The starting design was a nanobody (VHH) modelled against a PIN domain-containing protein from Bacteroidota.

Target: MRYLLDTNILVFLLLNQEELSPRVRAIVKDYSNLLYTSSVCIVELLQLYRIRKVEQVYKTTDALLSALTKELYVEVLPFGKRQINTLMKLSIAPGHNDPFDHAVISHAIADRLTLISSDRKFEQYQSQRLSFVFNKR

Starting nanobody: QLQLQESGPGLVKPSETLSLTCTVSGGSISDSSYGWGWIRQPPGKGLEWIGHIVGADSTNYEPSLENRVTISVDTSKNQFSLKLSSVTAADTAVYYCARFNRWKSVDHRGQGTLVTVSS

Modelled complex:
């Protein structure tokens, strides 16, 4: 199976494995599952690191990215024209104002990836062809 | 029942290459759910991860060993191997072959084999 991980799931993978549900842990443990994230999620992750909103176990941003990509085998996918076209067509749910979330949702839809997130608001987009696995913390 | 068995020389001369093989039974090295690799325990110290391979060609090595270590697979024999070049006394350890998940957690390992680096 092919999964797209949002920023909070990346933090849990790296630093707080206990925040992952048994279902999500089983998905992650299995190397046959292909794990991806959006380049927009990497932008957010680096900002959280820079402002110290995540634990500073990793001494550099290179070490952080290497742990994610080289050690955990998470591939970063570029957010580009195809994903932008999907974002242009996305019907935004009432009260869901986070443009970062809209980009991640559009990326998952455009690339036909199953999005993993702890945010229940993403369920509202399943009618627009979002495949979604909820991480119950 | 999955079993992993190390084999190879127990004594290696300094500057030479340490070479070990792990034979897997009760499971398949071709199972794409797992990584396959090596850990070691030097005398009086804790376990050290050496590296592992996922599939036939996706290797991940301990950075301090990266330029001396090679892990490879032989799917026809259901085996994988370790080669560690230019060994010194610091490489004396009990070597274990192991099966890994994505977080580098070991869920099965062999009984271990002592390799001594000595003149």
């Amino acid at each position: 199976m092919r999964y797209l991980l949002d920023t909070n799931i990346l933090v849990f993978l790296l630093l707080n494995q206990e925040e992952l549900s048994p279902r999500v842990r089983a998905i992650v443990k299995d190397y046959s599952n292909l794990l991806y994230t959006s380049s927009v999620c990497i932008v957010e992750l680096l900002q959280l690191y820079r402002i110290r909103k995540v634990e500073q176990v990793y001494k550099t941003t290179d070490a952080l990215l290497s742990a994610l990509t080289k050690e955990l085998y998470v591939e970063v996918l570029p957010f580009g024209k195809r994903q932008i076209n999907t974002l242009m067509k996305l019907s935004i749910a009432p009260g869901h104002n986070d443009p970062f979330d809209h980009a991640v949702i559009s990326h998952a839809i455009a690339d036909r990836l199953t999005l993993i997130s702890s945010d229940r608001k993403f369920e509202q987009y399943q009618s627009q062809r979002l495949s979604f696995v909820f991480n119950k913390r | 029942q999955l079993q992993l068995q190390e084999s190879g020389p127990g004594l290696v001369k300094p500057s030479e290459t340490l070479s070990l093989t792990c034979t897997v039974s009760g499971g398949s090295i071709s199972d794409s759910s797992y990584g396959w690799g090596w850990i070691r325990q030097p005398p009086g110290k804790g376990l050290e991860w050496i590296g592992h391979i996922v599939g036939a060609d996706s290797t991940n090595y301990e950075p301090s060993l990266e330029n001396r270590v090679t892990i490879s697979v032989d799917t026809s024999k259901n085996q994988f191997s370790l080669k560690l070049s230019s060994v010194t006394a610091a490489d004396t350890a009990v070597y274990y072959c192991a099966r890994f998940n994505r977080w580098k957690s070991v869920d099965h390992r062999g009984q271990g084999t002592l390799v001594t680096v000595s003149s």

All structures and outcomes described here were predicted computationally and remain untested by experiment. Residues are numbered sequentially along each chain, without an antibody numbering scheme.

The nanobody sat across the target's Asp30–Asn33 loop and neighbouring helices. CDR1 made backbone hydrogen bonds to that loop, while CDR2 met target Tyr31, Lys70 and Tyr73. In CDR3, Arg102 and Trp103 lay against target Val28, Lys29 and Leu72, and Lys104 formed a salt bridge with target Glu71. This design was the first reference.

## Variant 1: S58F+N60W

In CDR2, Ser58 grazed target Tyr73, and Asn60 hydrogen-bonded to the backbone of target Lys70. Versus the reference, S58F+N60W was predicted to be much the weaker binder. It could not be placed reliably. The aromatic rings may have crowded this edge of the interface, although neither mutation was tested alone.

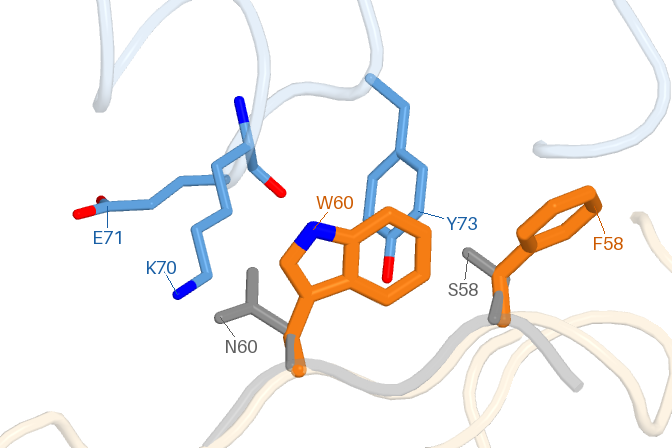
S58F+N60W laid onto the reference pose, with old side chains gray, new ones orange, and target Lys70, Glu71 and Tyr73 blue. Throughout, dashed lines are the polar contacts of just the one model drawn; a bond that most other predictions lack is treated as absent in the text.

## Variant 2: R102T

Binder Arg102 hydrogen-bonded to the target backbone at Val28, Asp30, Asn33 and Leu72, and also rested against Tyr31 and Leu35. Modelled binding was greatly diminished by R102T. No dependable pose emerged, probably because threonine lacks the reach and the guanidinium group needed to bridge those backbone carbonyls.

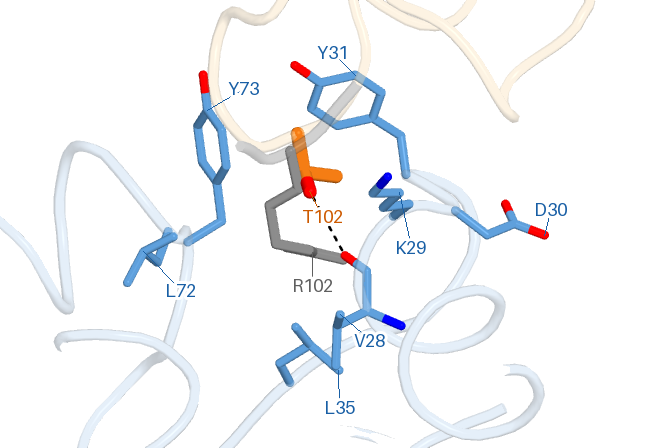
R102T amid target Val28, Lys29, Asp30, Tyr31, Leu35 and Leu72.

## Variant 3: Y34W+W103Q

Binder Tyr34, in CDR1, brushed target Tyr31. Binder Trp103 hydrogen-bonded to the backbone of target Leu13 and covered a patch including Leu20, Val28 and Leu72. With Y34W+W103Q, predicted affinity was sharply lowered. The binding mode was uncertain. Glutamine would be a poor match for this largely hydrophobic patch, though Y34W may have contributed.

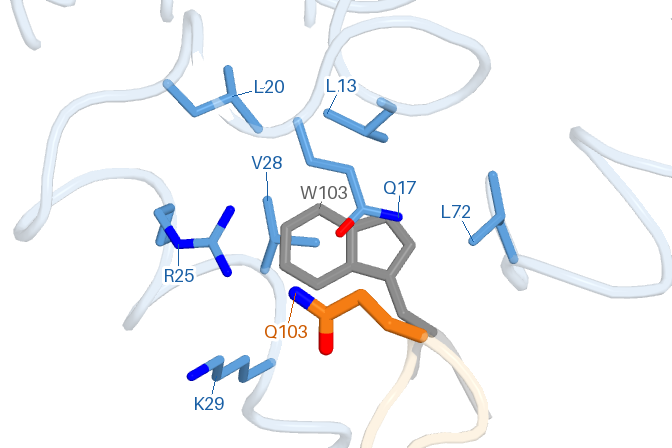
W103Q laid onto the reference pose near target Leu13, Leu20, Val28 and Leu72.

## Variant 4: S32Q+R102I

Binder Ser32 paired backbone to backbone with the target's own Ser32, while binder Arg102 held the same loop. S32Q+R102I made the binder far inferior to the reference in the model. No convincing complex resulted. Isoleucine has no side-chain hydrogen-bond donor, a plausible cause that could not be separated from S32Q.

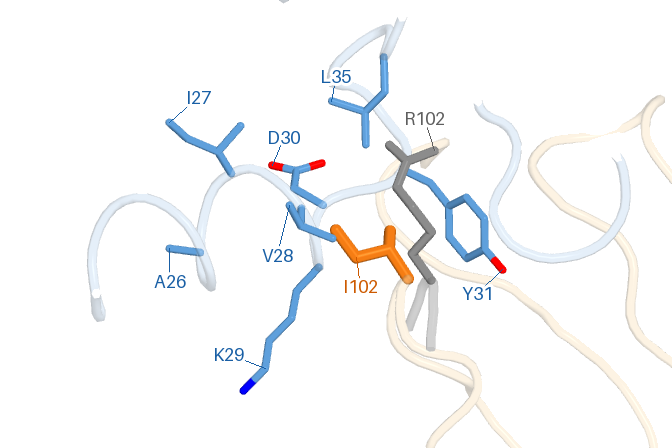
R102I laid onto the reference pose beside target Ala26–Tyr31 and Leu35.

## Variant 5: S33Y

In CDR1, Ser33 hydrogen-bonded to target Asp30 and paired with the backbone of target Tyr31. Against the reference, S33Y was computed to be a far weaker binder. Its position was unresolved. A broad, rigid ring may fit poorly where the backbones approach so closely.

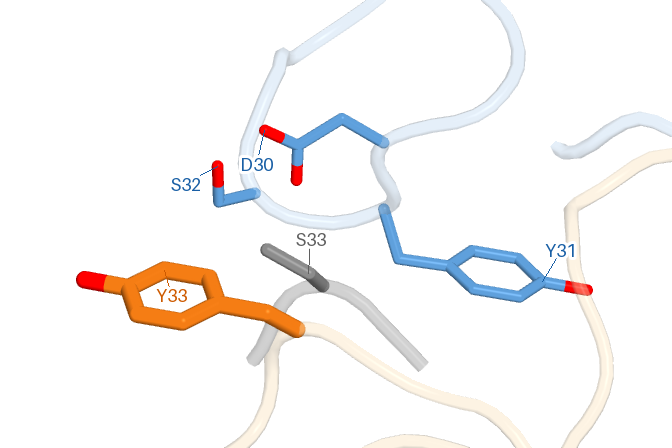
S33Y beside target Asp30, Tyr31 and Ser32.

## Variant 6: S33R+N101Y

Binder Ser33 bonded to target Asp30 and Tyr31. In CDR3, Asn101 lay against target Lys29 and made a backbone hydrogen bond with Tyr31. Predicted binding was enhanced by S33R+N101Y, which became the reference.

Arg33 kept the backbone pairing and packed against Asp30, and Tyr101 rested on Lys29. The other hydrogen bonds at these positions were lost, as was the binder's Lys104 salt bridge. Added packing or positive charge near Asp30 may have compensated, but the gain could not be assigned to either mutation.

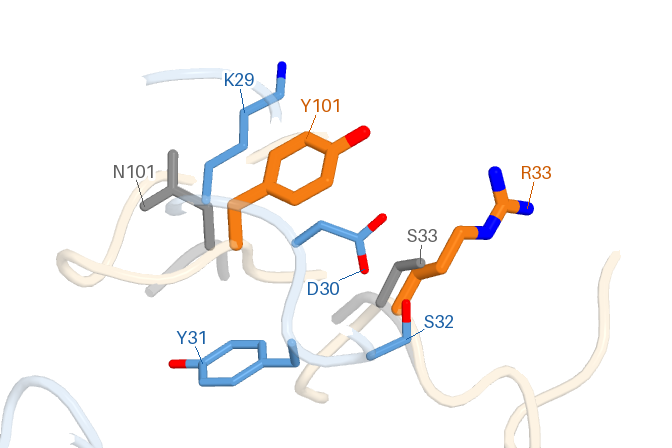
S33R+N101Y with target Lys29, Asp30, Tyr31 and Ser32.

## Variant 7: S32N+R33P

Binder Ser32 and Arg33 paired with the backbone of target Ser32 and Tyr31, respectively. Relative to the reference, S32N+R33P greatly lowered the expected affinity. Asn32 made no lasting contact, and Pro33 merely leaned on those target residues. Elsewhere, binder Asn60 gained packing with target Glu71, and binder Arg102 lost packing with target Val28 and Leu72. Proline, which restricts the backbone and lacks an amide hydrogen, may have broken the pairing, although its effect was not isolated.

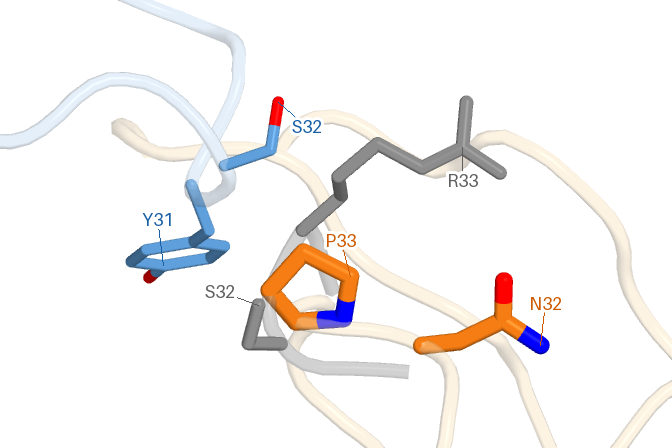
S32N+R33P near target Tyr31 and Ser32, with the old binder laid onto the new pose.

## Variant 8: H52W+W103Y

In CDR2, His52 hydrogen-bonded to target Tyr31, while binder Trp103 covered the hydrophobic patch. In predicted binding, H52W+W103Y was far inferior to the reference. Trp52 kept the Tyr31 bond. Tyr103 retained much of the packing but lost target Leu20 and the hydrogen bond to Leu13. The indole's shape and NH group may therefore matter, though extra bulk at position 52 could also have been costly.

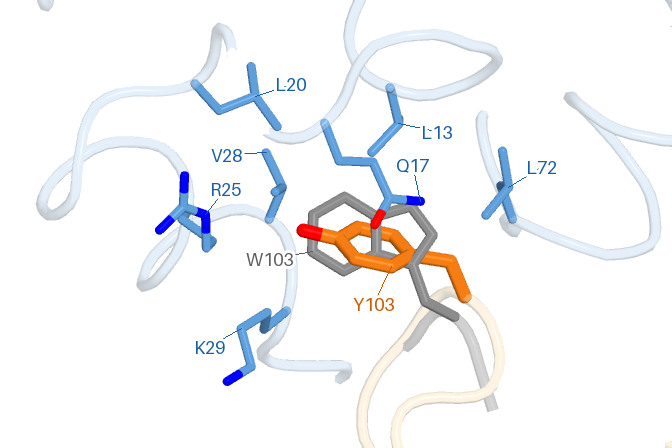
W103Y against target Leu13, Gln17, Leu20, Val28 and Leu72.

## Variant 9: R33Y+T59A

Binder Arg33 contacted target Asp30 and Tyr31, and Thr59, in CDR2, only skimmed target Tyr73. Versus the reference, R33Y+T59A was predicted to bind much more weakly. No reliable placement was found. The earlier S33Y result suggested that tyrosine alone could account for this.

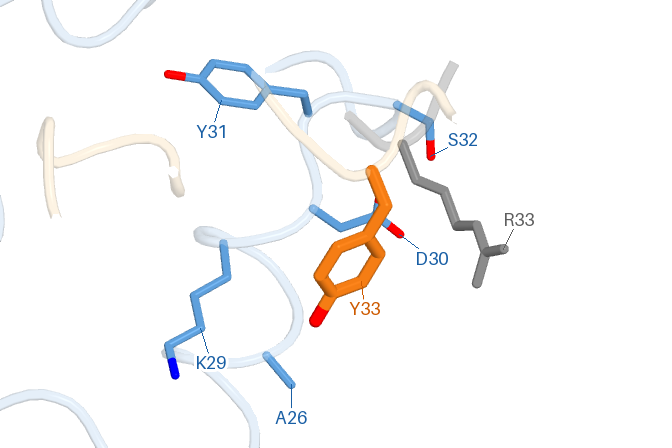
R33Y near target Lys29, Asp30, Tyr31 and Ser32.

## Variant 10: R33K+R102Y

Binder Arg33 lay against target Asp30, whose backbone was among those held by binder Arg102. Computed binding was severely diminished by R33K+R102Y. The new contacts could not be established. Lysine preserved the charge at position 33, so the likelier cause was tyrosine's inability to reproduce the Arg102 network.

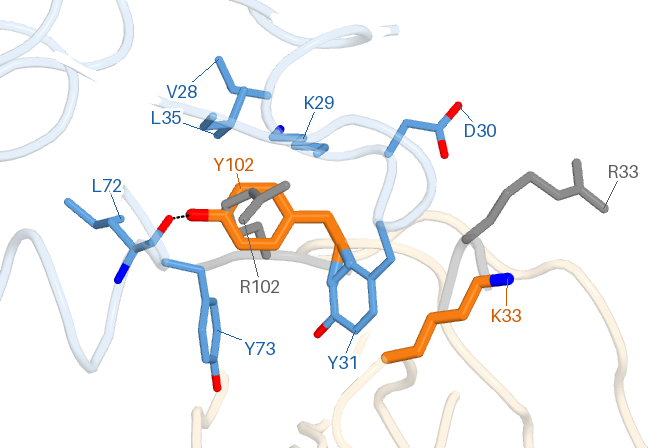
R33K+R102Y with target Val28–Tyr31, Leu35 and Leu72.

## Variant 11: S105E

Ser105, in CDR3, had no persistent contact with the target. S105E raised the predicted affinity and was carried into the reference. Glu105 formed salt bridges with target Arg25 and Lys29. The longer, acidic side chain presumably reached positive charges, a helical turn apart, that serine had left unused.

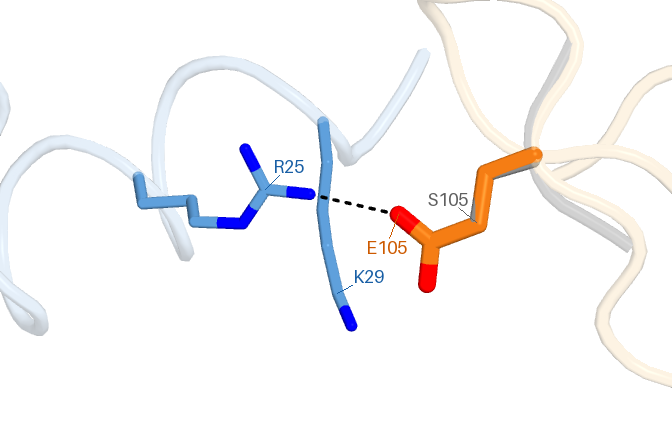
S105E with target Arg25 and Lys29.

## Variant 12: R33L+F100N

Binder Arg33 engaged target Asp30 and Tyr31, and Phe100, in CDR3, lightly touched the latter. R33L+F100N left the binder far inferior to the reference in modelled binding. Leu33 packed against target Ser32 without the backbone pairing, Asn100 remained marginal, and binder His52 switched its hydrogen bond from target Tyr31 to Tyr73. Either mutation may have disturbed the fit around Tyr31.

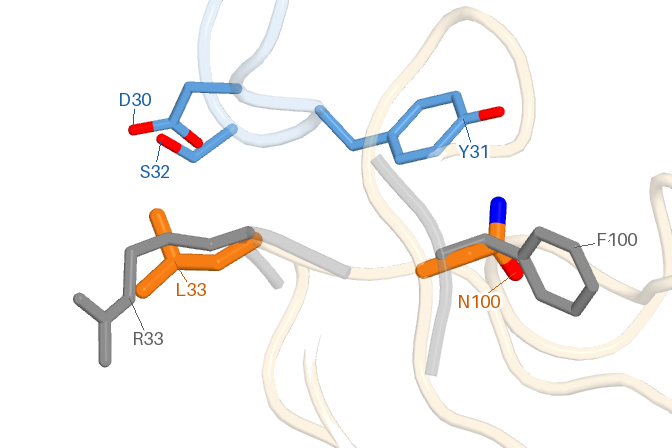
R33L+F100N beside target Asp30, Tyr31 and Ser32.

## Variant 13: R102V

Binder Arg102 still linked the backbone around target Asp30 to that of Leu72. Versus the reference, R102V was expected to be much the weaker binder. It yielded no trustworthy pose. Like threonine, valine was probably too short, and the added Glu105 did not make up for it.

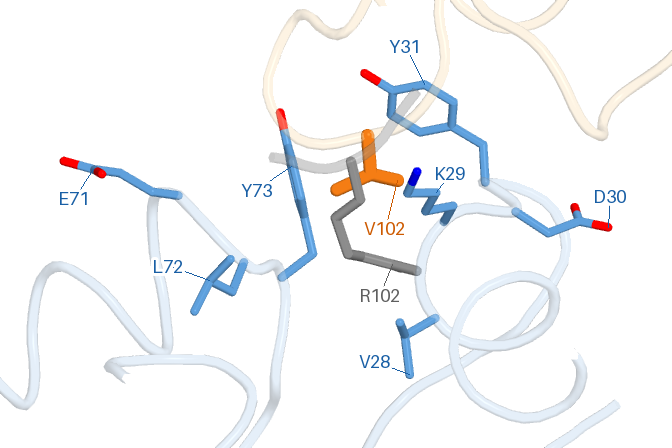
R102V amid target Val28–Tyr31 and Glu71–Tyr73.

## Variant 14: Y101L

Binder Tyr101 rested on target Lys29. Predicted binding was enhanced by Y101L, and this variant became the reference. Leu101 kept that contact, and binder Glu105 now also packed against Lys29. Leucine may have fitted the lysine's aliphatic stem better, although so small a change in contacts did not fully explain the gain.

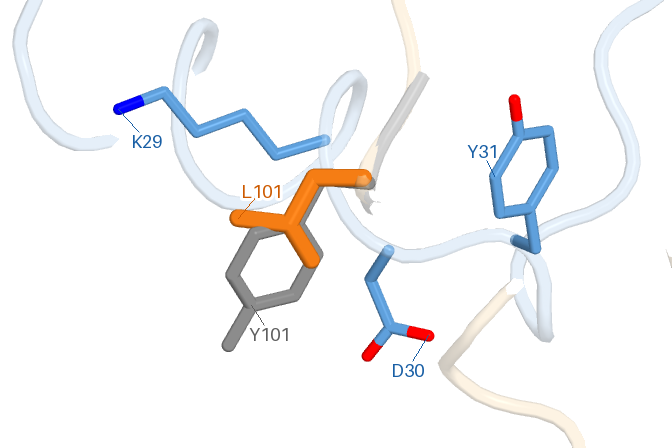
Y101L beside target Lys29, Asp30 and Tyr31.

## Variant 15: H52V+R102I

Binder His52 hydrogen-bonded to target Tyr31, and binder Arg102 to the surrounding backbone. With H52V+R102I, computed affinity fell far below that of the reference. The model settled on no clear arrangement, plausibly because neither new side chain could form hydrogen bonds.

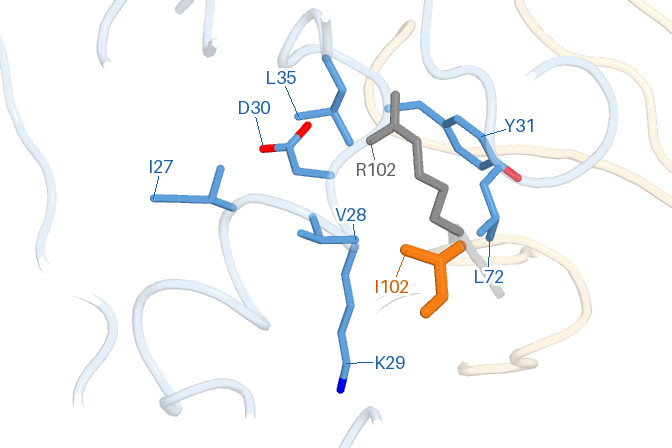
R102I laid onto the reference pose near target Ile27–Tyr31, Leu35 and Leu72.

## Final design and target preferences

The best design carried S33R+N101L+S105E and was predicted to bind far better than the start.

Final nanobody: QLQLQESGPGLVKPSETLSLTCTVSGGSISDSRYGWGWIRQPPGKGLEWIGHIVGADSTNYEPSLENRVTISVDTSKNQFSLKLSSVTAADTAVYYCARFLRWKEVDHRGQGTLVTVSS

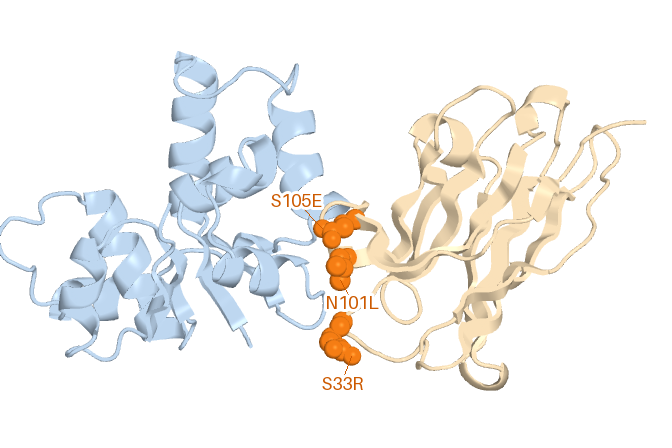
The final complex, with the target pale blue, the binder pale orange and the S33R+N101L+S105E side chains as orange spheres.

The predictions favored an interface centred on binder Arg102, bonded to the target backbone, and Trp103, covering the patch around target Leu13, Val28 and Leu72. Every variant replacing either fared much worse, although only Arg102 was changed alone. Around target Lys29, they favored leucine over tyrosine at binder position 101 and glutamate at 105, whose final salt bridge was with Lys29 only.

In CDR1, the favored designs kept the backbone pairing with target Tyr31 and Ser32, using serine at binder position 32 and arginine or serine at 33. In CDR2 they retained the hydrogen bonds of His52 and Asn60, along with Val54, never varied, against target Tyr31 and Tyr73. The predictions argued against tyrosine at binder position 33 and, from paired mutations only, against proline or leucine there and large aromatic residues at 52, 58 and 60.